The starting design was a 75-residue minibinder that laid two helices against a largely helical, leucine-rich surface of CbpM, a chaperone modulatory protein from Gammaproteobacteria. All structures and outcomes described here are computational predictions, untested by experiment.

Target sequence: MATIIMCNVQELCRAICISEHCLTEIVAYGIVKPEGESVTDWVFTDQDVALIKKAVRLQRDLELDWLATALAVSLLEQIDHLHADNLYLKQRLKRLESAHIHVL

Starting binder: HSEAGRKARKKEIRERLNELARMVAKVEAEIIRIARELAPQGYKDEELIAEFDRKVDELMALDKEALPLLKEALS

Predicted starting complex, target first:
């Protein structure tokens, strides 16, 4: 059984060593969309945490504004999504073509 | 490539990516505004649909410029 770990703002900031201001900006620019109506109610999933870590690393390594960091995260996510779709479509095509056809 | 040349290129990429992000945000805001006008009518105004499509094309062109810069910065 897969367990999803949920973190509040204080737990997340402590765990990955970022300020609450930084986390607030990451949410404001749409890099993640936590559950909850306000900062005090926000909870973050493991997937949210992974995106936050990526954003922080990109911002730090590339020295980008947060707006540009959000663009970078979005572009990298699109590439990953396209690669997954491509693999899925290739698998579907192989099934439809059956064993008689050699696909180059 | 010298250290000074690598540092200058890294700065150039950073500045262009920051600028492209501002341009993307502006185009995205226009796309959202047009979508909000189209939704109540059930997406039937052909002139607004054409404007939406032109803005999406503009957005895609900006992404196409940004992506190789991002790849270079990460290499």
């Amino acid at each position: 059984m897969a367990t999803i770990i949920m973190c509040n703002v204080q737990e997340l900031c402590r765990a990955i060593c970022i300020s609450e201001h930084c986390l607030t900006e990451i949410v404001a620019y749409g890099i993640v969309k936590p559950e909850g109506e306000s900062v005090t109610d926000w909870v973050f999933t493991d997937q949210d945490v992974a995106l936050i870590k990526k954003a922080v690393r990109l911002q730090r390594d590339l020295e980008l504004d947060w707006l540009a960091t959000a663009l970078a995260v979005s572009l990298l996510e699109q590439i990953d999504h396209l690669h997954a779709d491509n693999l899925y479509l290739k698998q579907r095509l192989k099934r439809l073509e059956s064993a008689h056809i050699h696909v180059l | 490539h010298s250290e000074a040349g690598r540092k200058a290129r890294k700065k150039e990429i950073r500045e262009r990516l920051n600028e492209l992000a501002r341009m993307v945000a502006k185009v995205e805001a226009e796309i959202i505004r047009i979508a909000r006008e189209l939704a109540p009518q059930g997406y039937k105004d052909e002139e607004l649909i054409a404007e939406f499509d032109r803005k999406v094309d503009e957005l895609m062109a900006l992404d196409k410029e940004a992506l190789p810069l991002l790849k270079e910065a990460l290499s």

The binder's first helix ran past a target loop, where Arg14 formed a salt bridge with target Glu63, and Asn18 and Arg22 engaged target Asp65. Binder Leu17, Ala21, Val24 and Ala25 covered a nonpolar strip made of target Leu64, Leu67, Ala68 and Leu71. From the second helix, Asp63, Leu67, Leu70, Ala73 and Leu74 met target Leu62, Ala72, Leu75, Leu76 and Ile79. Each mutation below was made in the binder and judged against the incumbent, the best design up to that point.

N18Y was predicted to impair binding severely. Asn18 had rested against target Asp65 and hydrogen-bonded to its backbone, whereas the tyrosine design could not be placed on the target with confidence. The ring may have been too bulky to lie so close to the loop.

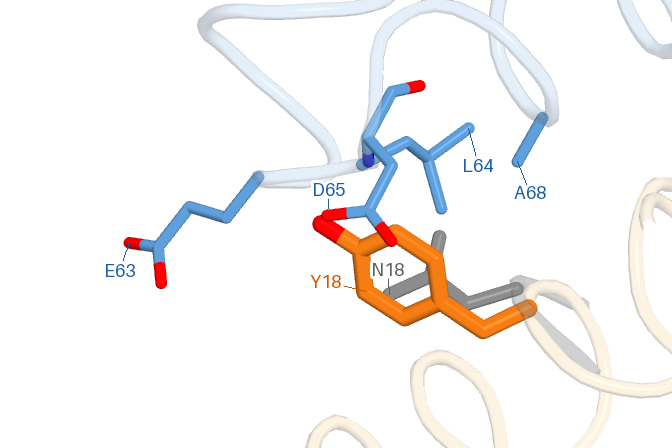
N18Y, overlaid on the earlier design's pose near target Glu63, Leu64, Asp65 and Ala68, with the old side chain gray, the new one orange and target residues blue. Each close-up shows one of several predicted models, with close polar atoms joined by dashes; the text goes by what most predictions agree on, which may be fewer bonds.

D63S+L67I was disfavored by the calculation. On the second helix, Ile67 kept the leucine's contact with target Ile79 and added Leu75. However, Ser63 only grazed target Leu75, where the aspartate had packed, and binder Leu70 lost that residue too. Thinner coverage of Leu75 was a plausible cause, although the two mutations were not separated.

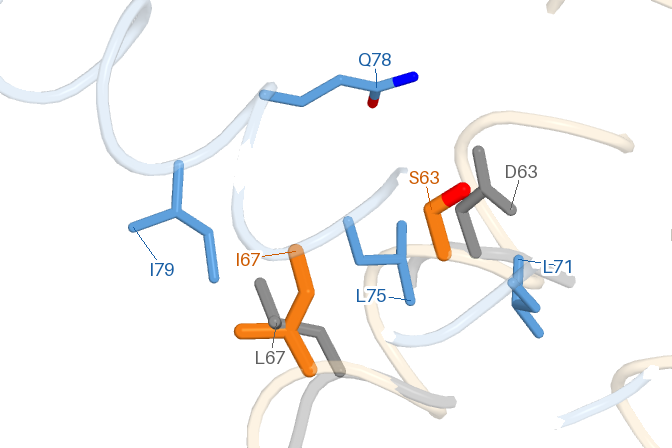
D63S+L67I beside target Leu71, Leu75, Gln78 and Ile79.

With A73E, computed binding went down sharply. The alanine had sat against target Leu62, and the glutamate design yielded no reliable pose. A carboxylate pressed against a leucine would give up water without gaining a polar partner, which may explain the result.

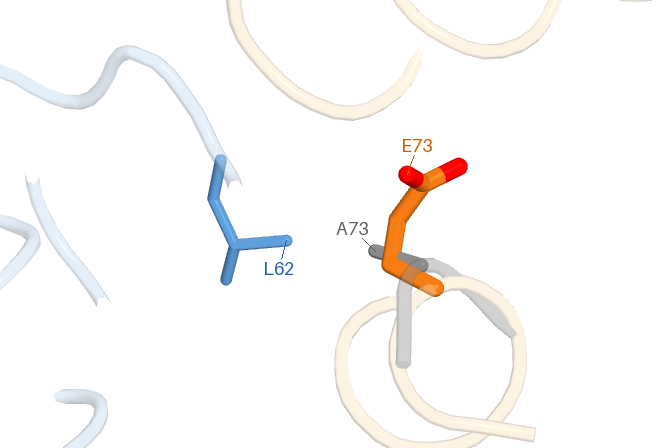
A73E next to target Leu62.

P68K was expected to enhance affinity greatly, and this design became the incumbent. Neither residue made a lasting contact with the target, and elsewhere binder Arg14, Ala25 and Leu70 lost their packing against target Leu64, Leu67 and Leu76, respectively. The contacts therefore did not explain the gain. Proline lacks the amide hydrogen needed for regular helical bonding, so its replacement may have steadied the second helix between the interface residues Leu67 and Leu70.

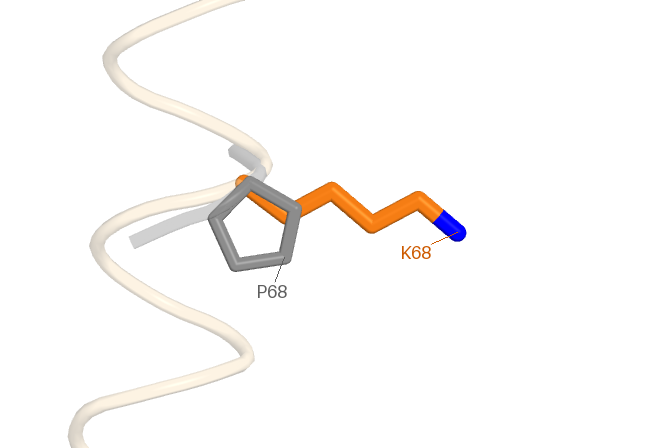
P68K, with no target residue near enough to be drawn.

R6K left computed binding essentially unchanged, and the incumbent stayed. The exchange preserved a positive charge early in the first helix, where neither side chain consistently reached the target.

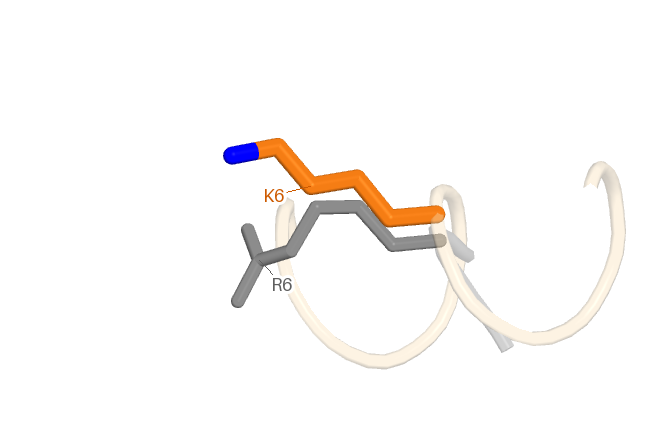
R6K, with no target residue in range.

L70M made the design much less likely to bind, by the model. Leu70 had packed against target Ala72 and Leu75. Methionine kept Ala72 but traded Leu75 for Leu76, while binder Leu74 lost its own contact with target Leu76. Since both side chains are nonpolar, the site appeared to depend on the branched shape of leucine.

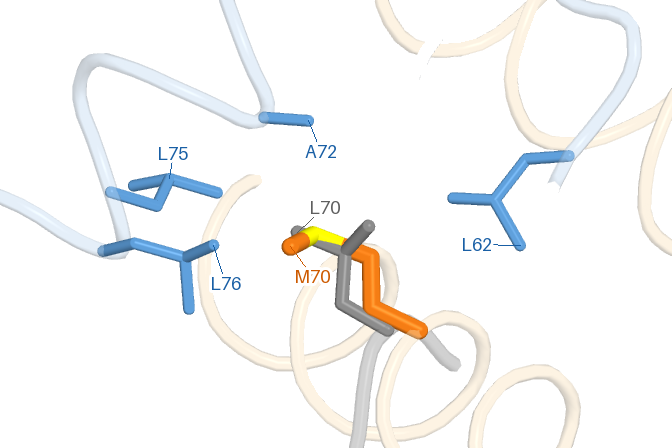
L70M among target Leu62, Ala72, Leu75 and Leu76.

The calculation disfavored M23I+K68P. Neither position touched the target steadily before or after, and the returning proline was accompanied by renewed packing of binder Ala25 on target Leu67 and of binder Leu70 on target Leu76. The decline was consistent with proline disturbing the second helix, but isoleucine, a poorer helix former than methionine, could also have contributed.

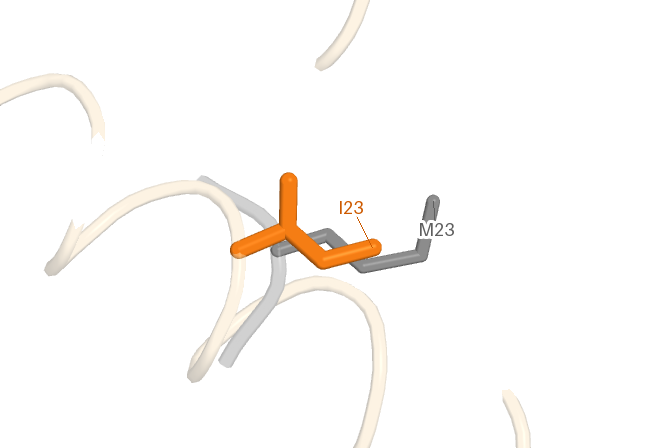
M23I, with no target residue close enough to show.

N18D was expected to reduce affinity greatly. Aspartate retained both the packing against target Asp65 and the hydrogen bond to its backbone, and binder Arg14 regained target Leu64. The new side chain, however, placed a negative charge beside that of Asp65. Because asparagine and aspartate are nearly identical in shape, repulsion was the likeliest explanation.

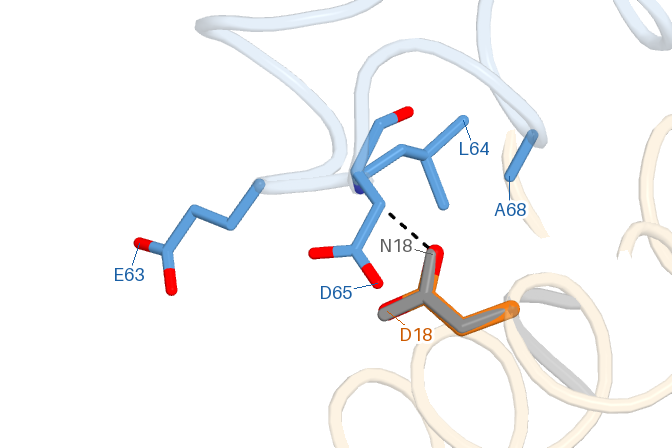
N18D facing target Glu63, Leu64, Asp65 and Ala68.

For A73H, the model found binding about as likely as before, and the mutation was not retained. Histidine packed against target Leu62 as alanine had. Binder Ile13 and Arg14 also reached that leucine, while binder Leu74 lost it along with target Leu58. The position could evidently hold a larger, mostly uncharged side chain, with gains and losses that may have cancelled.

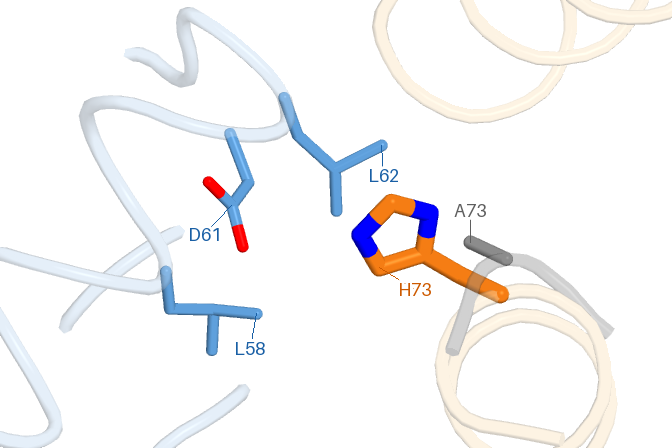
A73H near target Leu58, Asp61 and Leu62.

Computed binding went down with M23K+A73V. Position 23 stayed clear of the target, and Val73 preserved the contact with target Leu62. Binder Lys10 gained that leucine and Arg14 gained target Leu64, but binder Leu74 lost Leu62. Size alone was an unlikely cause, given the tolerance for histidine. Valine's branching near the backbone may have suited the helix poorly, though an effect of Lys23 could not be excluded.

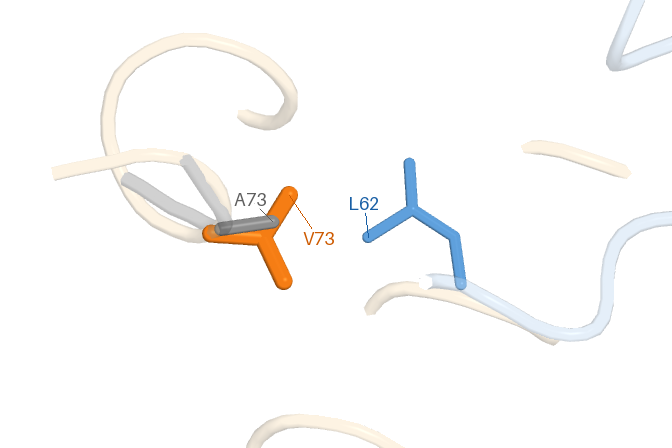
A73V against target Leu62.

R14G was predicted to improve binding and joined Lys68 in a new incumbent. Arginine had packed against target Glu63 and formed a salt bridge with it, whereas glycine merely brushed target Leu62 and Leu64. Binder Lys10 now packed against target Leu62 and Asn18 against target Leu64, although binder Leu74 lost target Leu58 and Leu62. Removing the long side chain may have let the first helix settle more snugly on the loop, outweighing the lost ion pair.

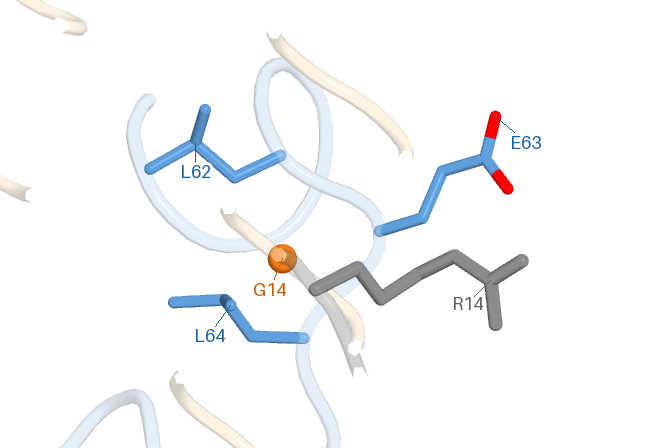
R14G opposite target Leu62, Glu63 and Leu64.

L70Y was strongly disfavored by the calculation. Tyrosine maintained the leucine's packing against target Ala72 and Leu75 and added hydrogen bonds to the backbone of target Ala68 and Ala72. Those bonds may have been poor compensation for fitting a large ring and a hydroxyl into a nonpolar site. As with methionine, a departure from leucine's shape appeared costly.

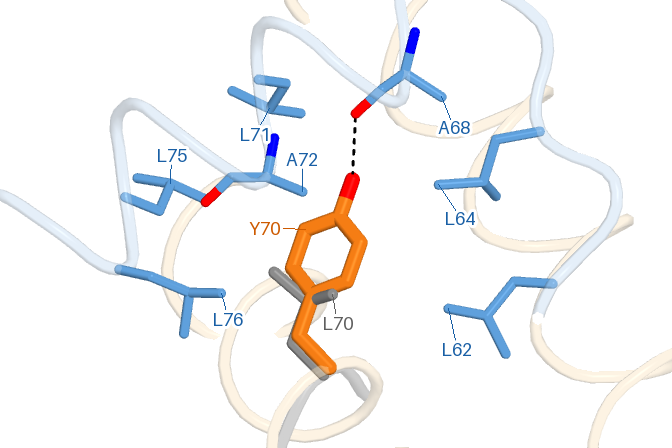
L70Y among target Leu62, Leu64, Ala68, Leu71, Ala72, Leu75 and Leu76.

By the model, N18E was less likely to bind. Glutamate kept the asparagine's packing against target Leu64 and Asp65 and its backbone hydrogen bond to Asp65, and extended to target Ala68. Binder Lys10 also gained packing and a salt bridge with target Asp61. Yet a carboxylate again lay close to target Asp65, suggesting the same repulsion seen with aspartate.

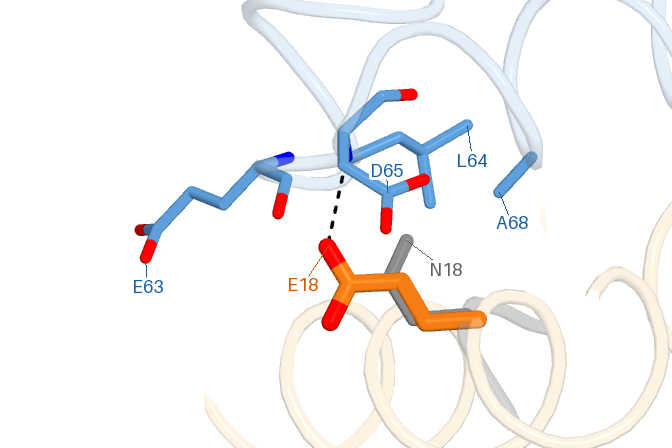
N18E beside target Glu63, Leu64, Asp65 and Ala68.

D53E had no appreciable effect on predicted binding and was set aside. It lengthened an acidic side chain on the second helix that had no persistent target contact in either form.

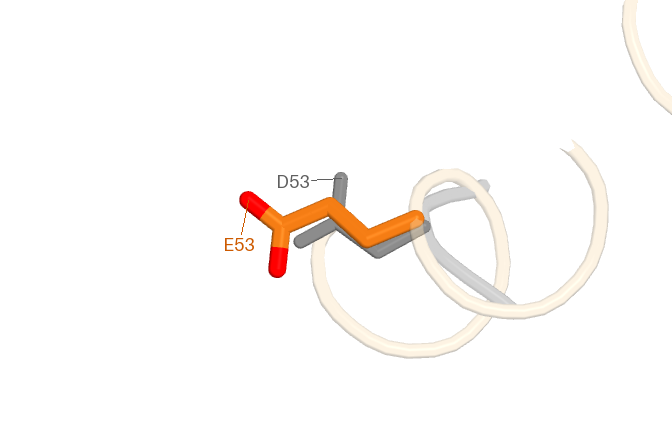
D53E, with no target residue nearby to draw.

With A25F, the expected affinity stayed about level, so the incumbent remained. Alanine had only skimmed target Leu67, and phenylalanine packed against it. This end of the first-helix patch apparently had room for a ring but gained little from one.

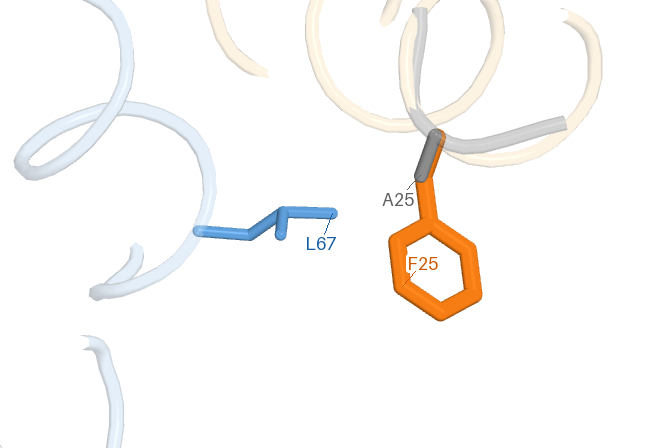
A25F alongside target Leu67.

N18F+D63E was predicted to impair binding. Phe18 still touched target Asp65 but lost the backbone hydrogen bond and the contact with target Leu64. Binder Glu63 packed against target Leu75 just as the aspartate had. The lost contacts and the earlier tyrosine result pointed toward position 18, although this design did not isolate it.

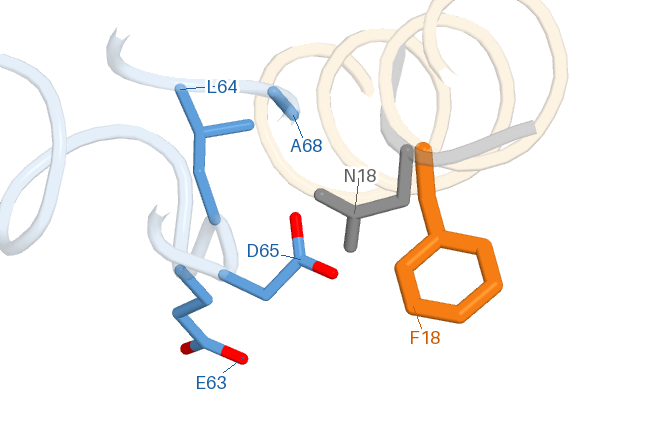
N18F near target Glu63, Leu64, Asp65 and Ala68.

A21M sent computed binding steeply down. In the incumbent, Ala21 nestled against target Leu67 and Ala68. Methionine kept Ala68 but left Leu67 for target Leu71 and Ala72, while binder Asn18 lost its packing on target Asp65 and binder Leu70 lost target Leu75. The longer side chain seemed to act as a wedge, disturbing contacts on both binder helices.

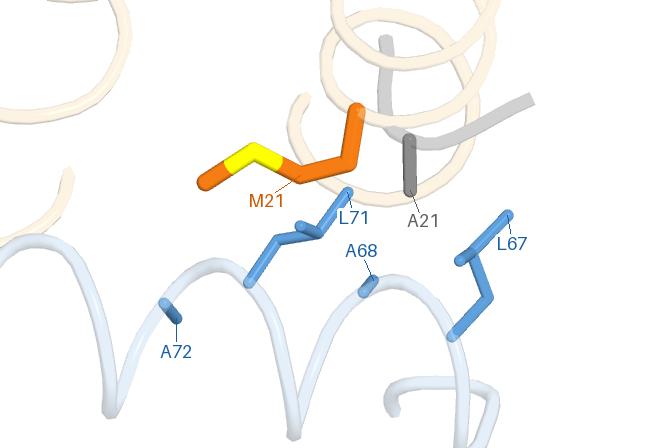
A21M among target Leu67, Ala68, Leu71 and Ala72.

D63K+L67I was favored by the calculation and became the incumbent, carrying Gly14 and Lys68 with it. Lys63 packed against target Leu75 as the aspartate had, and Ile67 added Leu75 to the existing contact with target Ile79. The same isoleucine had accompanied a decline when paired with serine, which suggested that position 63 mattered, perhaps because lysine's long aliphatic stem could cover a leucine. That comparison involved different incumbents, however, and neither mutation was tested alone.

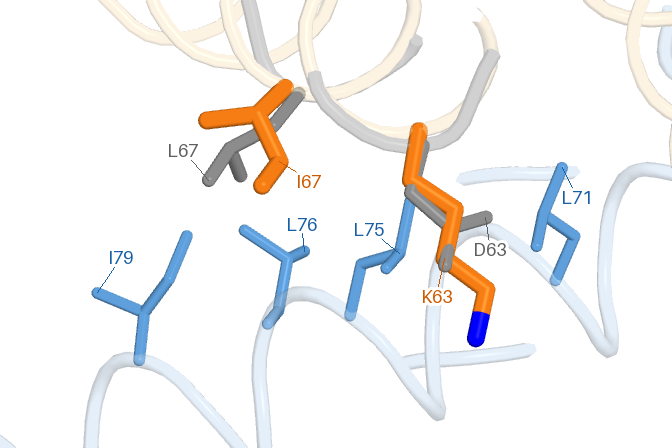
D63K+L67I beside target Leu71, Leu75, Leu76 and Ile79.

A21R was expected to reduce affinity substantially. Arginine touched target Leu67, Ala68 and Leu71, all of which the alanine now contacted, but its neighbors suffered. Binder Asn18 lost its packing on target Asp65, Arg22 lost its salt bridge to that residue, and Val24 lost target Leu71. Together with the methionine result, this suggested that a long side chain, charged or not, interfered with close approach here.

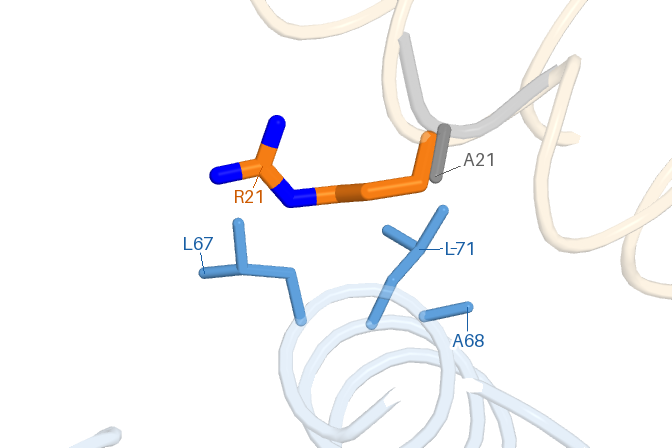
A21R near target Leu67, Ala68 and Leu71, with the old binder overlaid on the new pose.

The best design overall was thus R14G+D63K+L67I+P68K. It had a confidently modelled interface and was predicted to bind far better than the starting design.

Final binder: HSEAGRKARKKEIGERLNELARMVAKVEAEIIRIARELAPQGYKDEELIAEFDRKVDELMALKKEAIKLLKEALS

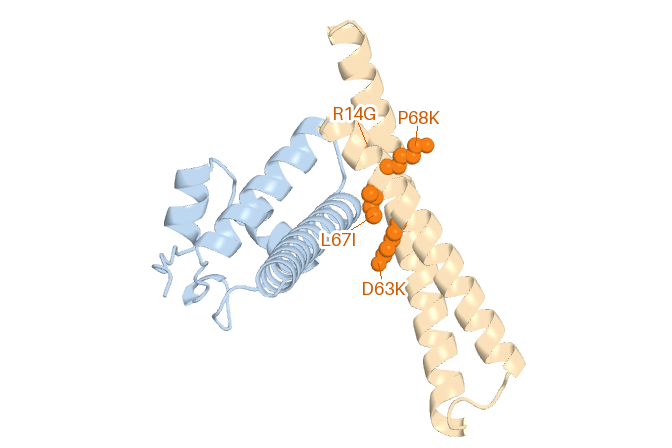
The final complex, with the target pale blue, the binder pale orange and the side chains that differ from the start as orange spheres.

For this target, the predictions favored a close-fitting nonpolar face with a neutral polar anchor at the loop. The anchor was binder Asn18, which finally hydrogen-bonded to the backbone of target Glu63 and Asp65, next to the salt bridge from binder Arg22 to Asp65. Acidic and aromatic replacements at position 18 appeared only in disfavored designs. On the same helix, the calculation preferred glycine to arginine at 14 and a small alanine to long side chains at 21, with Lys10, Leu17 and Val24 covering target Leu62, Leu64 and Leu71, respectively.

On the second helix, the predictions favored leucine over methionine or tyrosine at 70, against target Ala72, Leu75 and Leu76, and the Lys63 and Ile67 pair along target Leu75 and Ile79. Position 73, facing target Leu62, accepted alanine or histidine but not glutamate. Proline at 68 was best avoided even though it made no steady contact with the target, and extra contacts or hydrogen bonds brought no predicted benefit when they came with a poorly fitting shape or a like charge.